A nanobody against a DUF1330 domain-containing protein from Mesorhizobium

The surface covered by the nanobody was a largely helical patch of this DUF1330 domain-containing protein, together with a short stretch of neighbouring strand. It mixed aromatic and aliphatic side chains with polar ones, including an arginine and two glutamines. All structures and effects described here were computed, with each replacement judged from a predicted interface and none tested at the bench.

Target sequence: MSKKGYWMVMLTVTDPEGYQRYRDAIGDAVSSFGGRYLVRGGQVTNPEGSEFDRQVVVEFDSYETALSCYRSPAYQTALQNRLAASTGHFAIVEGA

Starting nanobody sequence: QVQLVESGGGLVQAGGSLRLSCTASGRTSDIQFTAWFRQAPGKEREFLATVFFSDDAAYYMDSVKGRFTISRDKGKNTVYLQMDSLKPEDTAVYYCTALVFYPVSRRYWGQGTQVTVSS

Predicted complex (target, then binder):
Amino acid sequence: MSKKGYWMVMLTVTDPEGYQRYRDAIGDAVSSFGGRYLVRGGQVTNPEGSEFDRQVVVEFDSYETALSCYRSPAYQTALQNRLAASTGHFAIVEGA
Amino acid sequence: QVQLVESGGGLVQAGGSLRLSCTASGRTSDIQFTAWFRQAPGKEREFLATVFFSDDAAYYMDSVKGRFTISRDKGKNTVYLQMDSLKPEDTAVYYCTALVFYPVSRRYWGQGTQVTVSS
């Protein structure tokens, strides 16, 4: 079986309206690269004290596809809204 | 903290070329990637091109692909946007940006440089 690729995101939204603009803008980019949301702001427990209260996991068919989606013009355009409206960490990770 | 200064804008006739420069200062070793945006009067800012410092991979909007080339000079902390085959619709203020991580991701913006393409 081929290894998947993942966006793994942990953040806190500081501007909900700005973050919604980011969410609205990335839908086409994520879907056009075949991304599937596995986690999208679900219930969270931070047992070791992280302050990030929103987690997102998107699965792609490969690490290369996940990276290409992040680097795409569509995602890079929308990224401005996320950076202005939230703080956190974004990783692109190959699966097992 | 990173400061970005754009230069190289100006007036050019349609079909002409310009090279924009973006020189970074401050904590430049923390820059992860840079990008160019533009904004025409009355329009929203538009992403144009990005270059990622880890592997020098570049990505372009379709409307400029083949006409614009982003590149960097590590020794001068400078990123360039070579713009060829310019059209009147390329008239805009061009902004350089840098994505910097420390301790969180933050995007820094230059003040912009005007490009005017006459028909």
């Amino acid at each position: 079986m081929s290894k998947k690729g993942y966006w793994m995101v942990m953040l806190t939204v500081t501007d909900p309206e700005g973050y919604q603009r980011y969410r609205d803008a990335i839908g086409d980019a994520v879907s056009s690269f075949g991304g599937r949301y596995l986690v999208r702001g679900g219930q969270v427990t931070n047992p070791e004290g992280s302050e990030f209260d929103r987690q997102v996991v998107v699965e792609f068919d490969s690490y290369e596809t996940a990276l290409s989606c992040y680097r795409s013009p569509a995602y890079q355009t929308a990224l401005q809204n996320r950076l202005a409206a939230s703080t956190g960490h974004f990783a692109i990770v190959e699966g097992a | 903290q990173v400061q970005l200064v754009e230069s190289g804008g100006g007036l050019v006739q349609a079909g002409g070329s310009l090279r924009l420069s973006c020189t970074a200062s401050g904590r430049t070793s923390d820059i992860q990637f840079t990008a160019w945006f533009r904004q025409a009067p009355g329009k929203e800012r538009e992403f144009l091109a990005t270059v990622f410092f880890s592997d020098d991979a570049a990505y372009y909007m379709d409307s400029v692909k083949g006409r614009f080339t982003i590149s960097r000079d590590k020794g001068k902390n400078t990123v360039y946007l070579q713009m060829d085959s310019l059209k009147p619709e390329d008239t805009a203020v061009y902004y350089c940006t840098a994505l910097v991580f420390y301790p969180v991701s933050r995007r820094y913006w230059g003040q912009g440089t005007q490009v005017t393409v006459s028909s």

Numbering runs sequentially along each chain, without an antibody scheme. At the start, the binder's CDR2 gathered around target R71, while F33 of CDR1 lay against target Y70, Q76 and L79. Framework residues covered target P73, Q76, T77 and Q80, and CDR3 reached target L83 and the strand residue H89. This design served as the first lead, and every replacement below was made in the binder.

The first variant, Y59->N in CDR2, left predicted binding about the same. The tyrosine had packed against target R71; the asparagine kept that contact and added a hydrogen bond to the arginine's backbone. The bond may simply have compensated for the lost ring, and Y59 was retained.

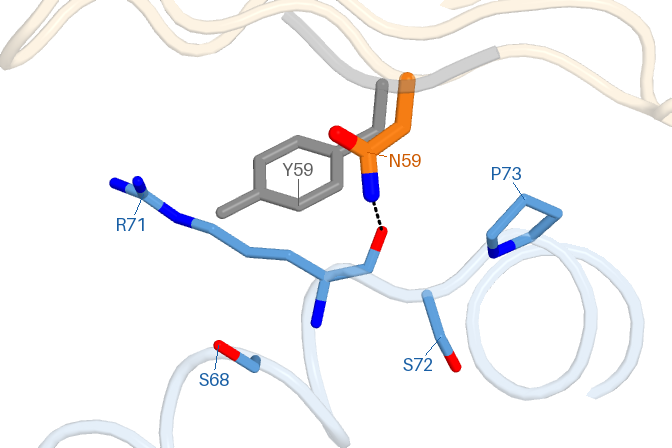
Y59->N beside target S68, R71, S72 and P73, with the old side chain in gray, the new one in orange and target residues in blue. Dashes in these pictures mark polar contacts in a single prediction; some don't hold up in repeat predictions, and the text doesn't count them.

With S54->F, also in CDR2, predicted binding was far weaker. The serine had hydrogen-bonded to target R71, and the variant could not be placed reliably on the target. Phenylalanine removes the hydroxyl and adds considerable bulk, either of which could have been responsible.

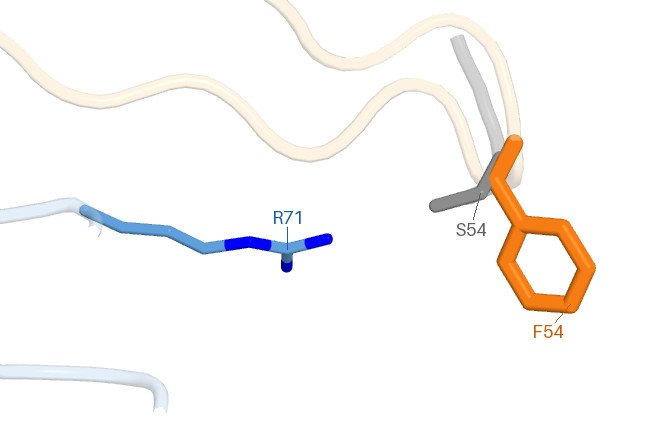
S54->F near target R71, with the variant superposed on the earlier pose.

F52->W was expected to hurt. The phenylalanine in CDR2 had rested against target R71, where an aromatic face suits the long, flat-tipped side chain. Tryptophan offers such a face too, but no dependable pose emerged, perhaps because the larger ring fitted poorly.

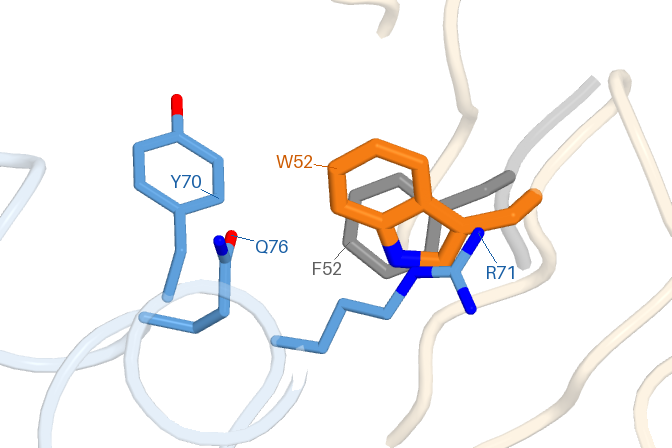
F52->W with target Y70, R71 and Q76.

The modelled interface deteriorated sharply with T50->Q. This CDR2 threonine had only grazed target R71 and Q76, yet glutamine left the binding arrangement uncertain. A residue with little contact can still occupy a confined space, and the longer side chain may have crowded it.

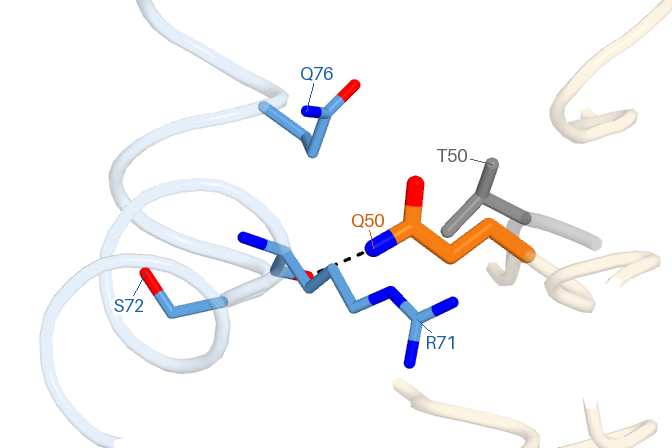
T50->Q with target R71, S72 and Q76.

R107->Q in CDR3 strengthened predicted binding and became the current lead. Both arginine and glutamine packed against target L83, and binder F52 now also touched target Y70. A shorter, uncharged side chain plausibly sat more comfortably beside the leucine, which offers nothing to balance a positive charge.

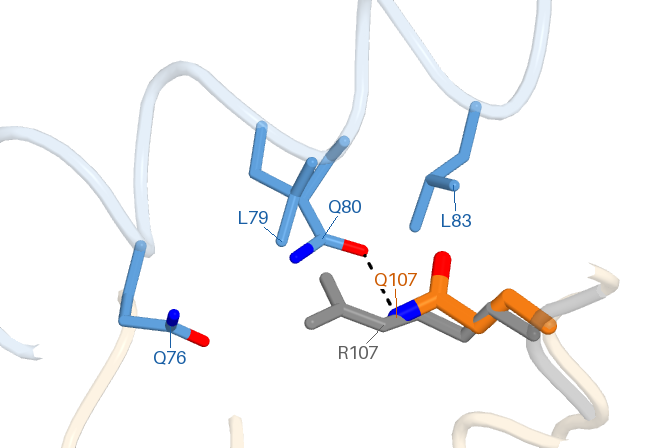
R107->Q with target Q76, L79, Q80 and L83.

On that lead, F52->Y made predicted binding much weaker. The phenylalanine had been touching target Y70 and R71, whereas tyrosine gave no trustworthy pose. The only chemical difference is a hydroxyl, suggesting that the ring's tip had little room or no suitable polar partner.

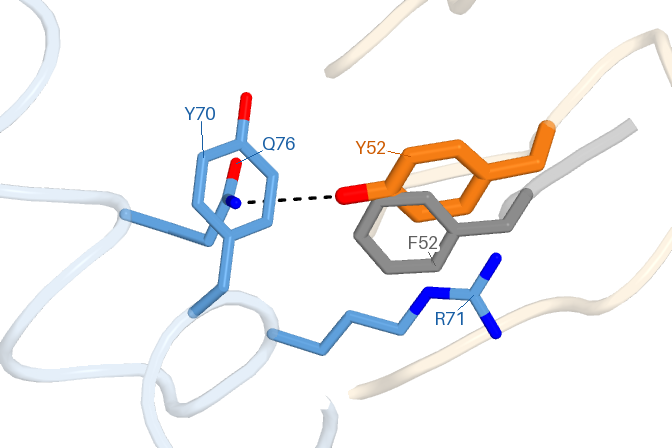
F52->Y with target Y70, R71 and Q76.

D55->Q in CDR2 was expected to hurt badly. The aspartate had formed a salt bridge with target R71, and with glutamine the complex could no longer be modelled with confidence. An amide can accept hydrogen bonds but carries no charge, so the charge pairing was probably important.

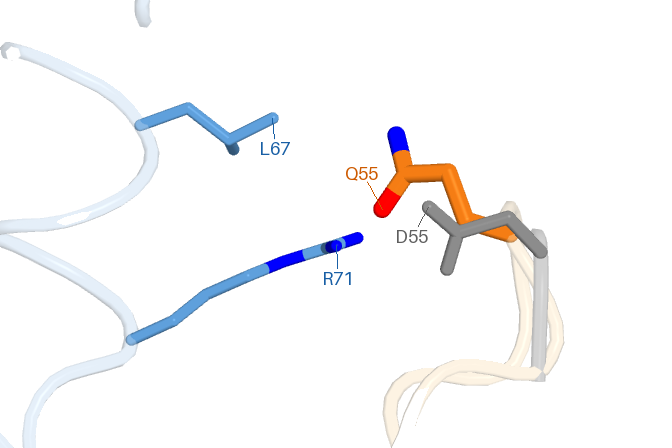
D55->Q near target L67 and R71, with the variant superposed on the earlier pose.

With P103->G in CDR3, the modelled interface improved, and the replacement joined Q107 in the current lead. The position made a backbone hydrogen bond to target H89 both before and after, so the contacts did not explain the gain. Glycine may have let the loop adopt a conformation that proline restricted.

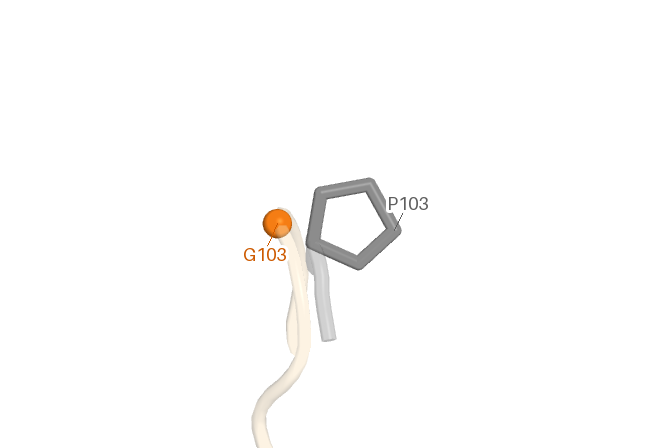
P103->G, with no target residue near enough to be drawn.

L99->I, also in CDR3, gave stronger predicted binding and was carried forward as well. Leucine had packed against target L83, while isoleucine merely brushed it, and binder Q107 gained contact with target Q80. Branching closer to the backbone may have allowed the neighbouring side chains to settle better against the helix.

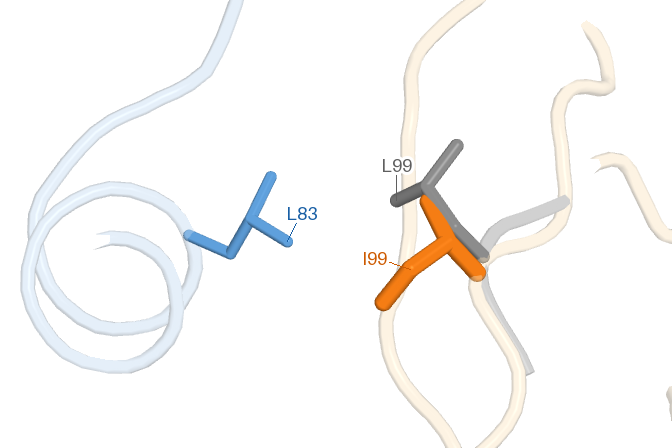
L99->I with target L83.

F52->L, made on this updated lead, caused a large deterioration of the modelled interface. The phenylalanine, by then packing only on target R71, gave way to a side chain that yielded no reliable pose. Leucine is hydrophobic but lacks a flat ring, so hydrophobicity alone seemed insufficient.

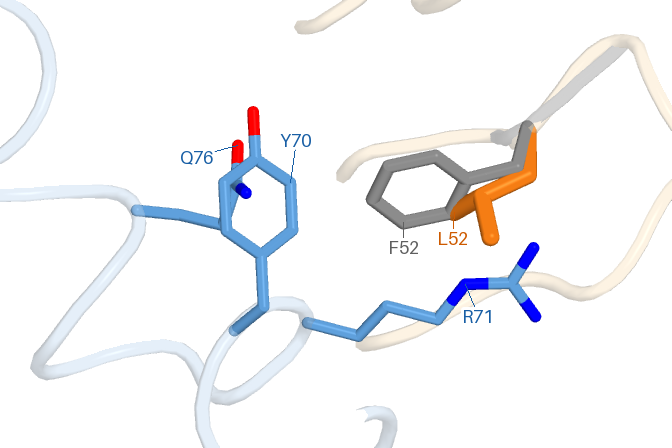
F52->L near target Y70, R71 and Q76, with the variant superposed on the earlier pose.

Predicted binding also fell steeply with F33->V in CDR1. The phenylalanine had lain against target Y70 and L79, but valine made no consistent contact with the target. It was probably too short to reach this hydrophobic part of the helical surface.

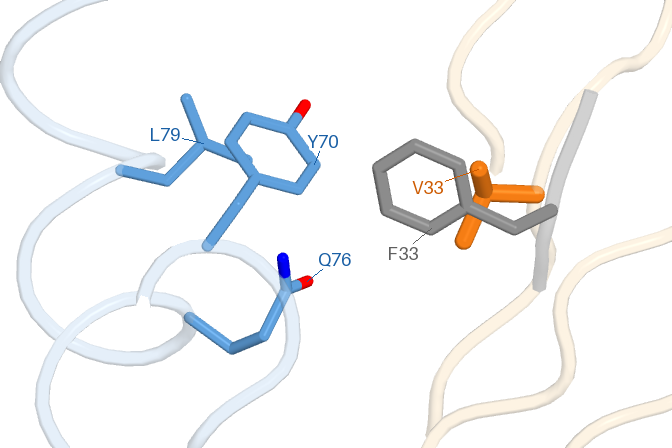
F33->V with target Y70, Q76 and L79.

S105->V in CDR3 weakened predicted binding. The serine had sat at the margin of target L83 and G88, and valine packed properly against L83. However, binder G103 lost its backbone hydrogen bond to target H89, and binder Q107 exchanged its packing on target Q80 for a hydrogen bond. The extra hydrophobic contact apparently came at the cost of disturbing the loop.

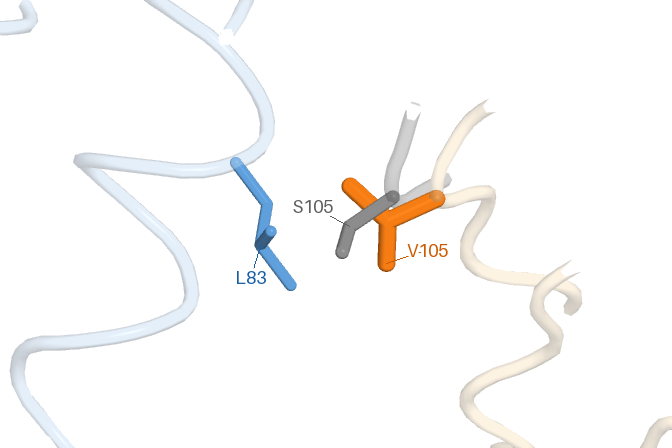
S105->V with target L83.

Q107->F was expected to hurt substantially. Phenylalanine packed against target Q80 and L83 just as glutamine had, so the contacts alone did not account for the drop. Taken with the earlier arginine, the result suggested that a moderately sized, neutral polar residue suited this spot between an amide and a leucine.

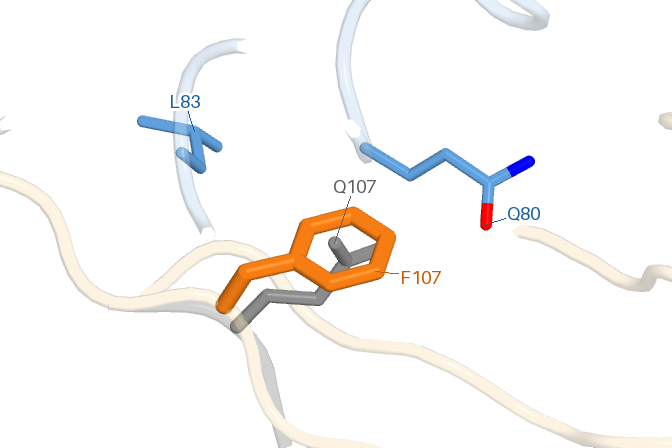
Q107->F with target Q80 and L83.

F52->W, tried again now that the lead carried the CDR3 replacements, made predicted binding far weaker. This time there was a defined pose: tryptophan kept the contact with target R71 and added Y70, while binder F33 gained target Q76. These additions did not explain the loss, although an awkward fit of the larger ring remained plausible.

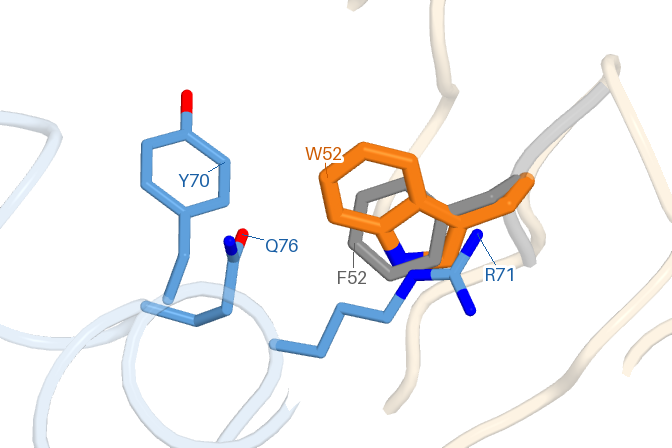
F52->W in the later background, with target Y70, R71 and Q76.

The modelled interface deteriorated markedly with S105->H. Where serine had made only glancing contact, histidine packed on target L83 and hydrogen-bonded to the backbone of target G88. As with valine, binder Q107 stopped packing on target Q80, which suggested that extra bulk at 105 disturbed the seating of CDR3.

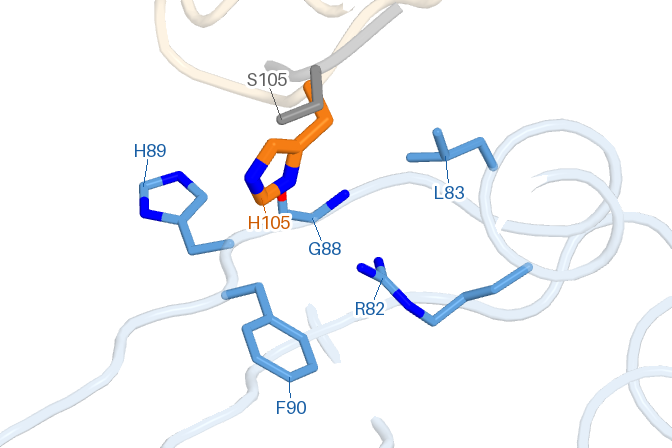
S105->H with target R82, L83, G88, H89 and F90.

D55->F led to much weaker predicted binding. It removed the carboxylate that paired with target R71, and no convincing pose remained. Although aromatic rings can stack on arginine, neither a ring nor an amide had substituted for aspartate here, again pointing to the negative charge.

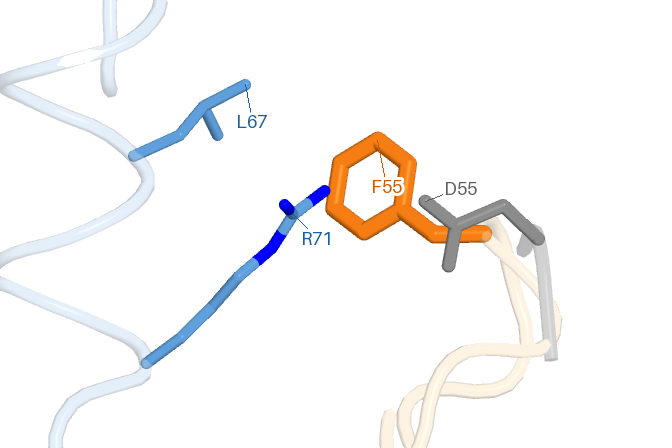
D55->F with target L67 and R71.

F52->Q was expected to hurt severely. Instead of packing on target R71, glutamine only skimmed target Q76, and the nanobody shifted. Binder Y59 met target P73, binder V104 met target H89, and binder S105 formed a backbone-to-backbone hydrogen bond with target G88. Meanwhile, binder F33 lost target L79 and binder Q107 lost target Q80. The phenyl ring therefore appeared to help hold the whole binder in position.

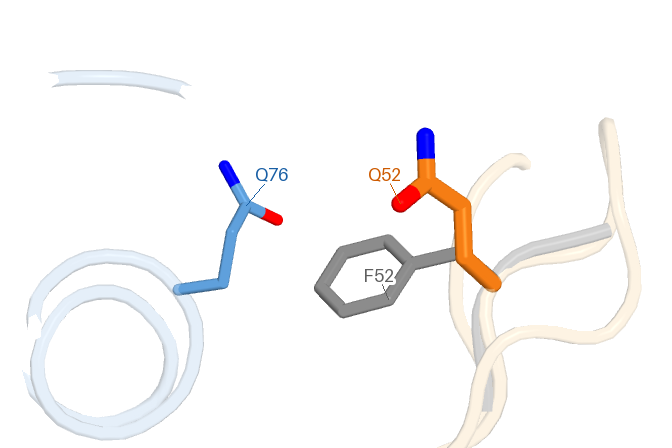
F52->Q near target Q76, with the old binder superposed on the new pose.

The best design overall carried L99->I + P103->G + R107->Q, all in CDR3 and each accepted separately. Its predicted binding was far stronger than that of the starting nanobody, though the modelled interface was only moderately confident.

Final nanobody sequence: QVQLVESGGGLVQAGGSLRLSCTASGRTSDIQFTAWFRQAPGKEREFLATVFFSDDAAYYMDSVKGRFTISRDKGKNTVYLQMDSLKPEDTAVYYCTAIVFYGVSRQYWGQGTQVTVSS

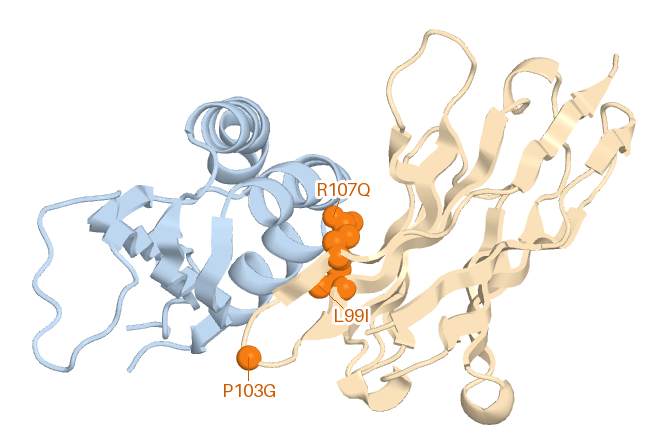
The final complex, with the target in pale blue, the binder in pale orange and the side chains that differ from the start as orange spheres.

For this target, the predictions favored a closely fitted CDR2 around target R71: a negative charge at binder 55, a small hydrogen-bonding serine at 54, a compact threonine at 50 and phenylalanine at 52, where larger, aliphatic and polar alternatives all fared worse. Binder 59 was more tolerant, accepting tyrosine or asparagine. Target Y70 and L79 favored the reach of binder F33. Framework F47 covered target P73, Q76 and T77, and F37 met target Q80, although neither binder position was varied.

Toward target Q80, L83 and H89, the predictions favored isoleucine at binder 99, glycine at 103 with its backbone hydrogen bond intact, a small serine at 105 and neutral glutamine at 107. They argued against losing the salt bridge, shortening F33, placing arginine or phenylalanine at 107, or enlarging 50, 54 or 105, even where a bigger side chain made new contacts.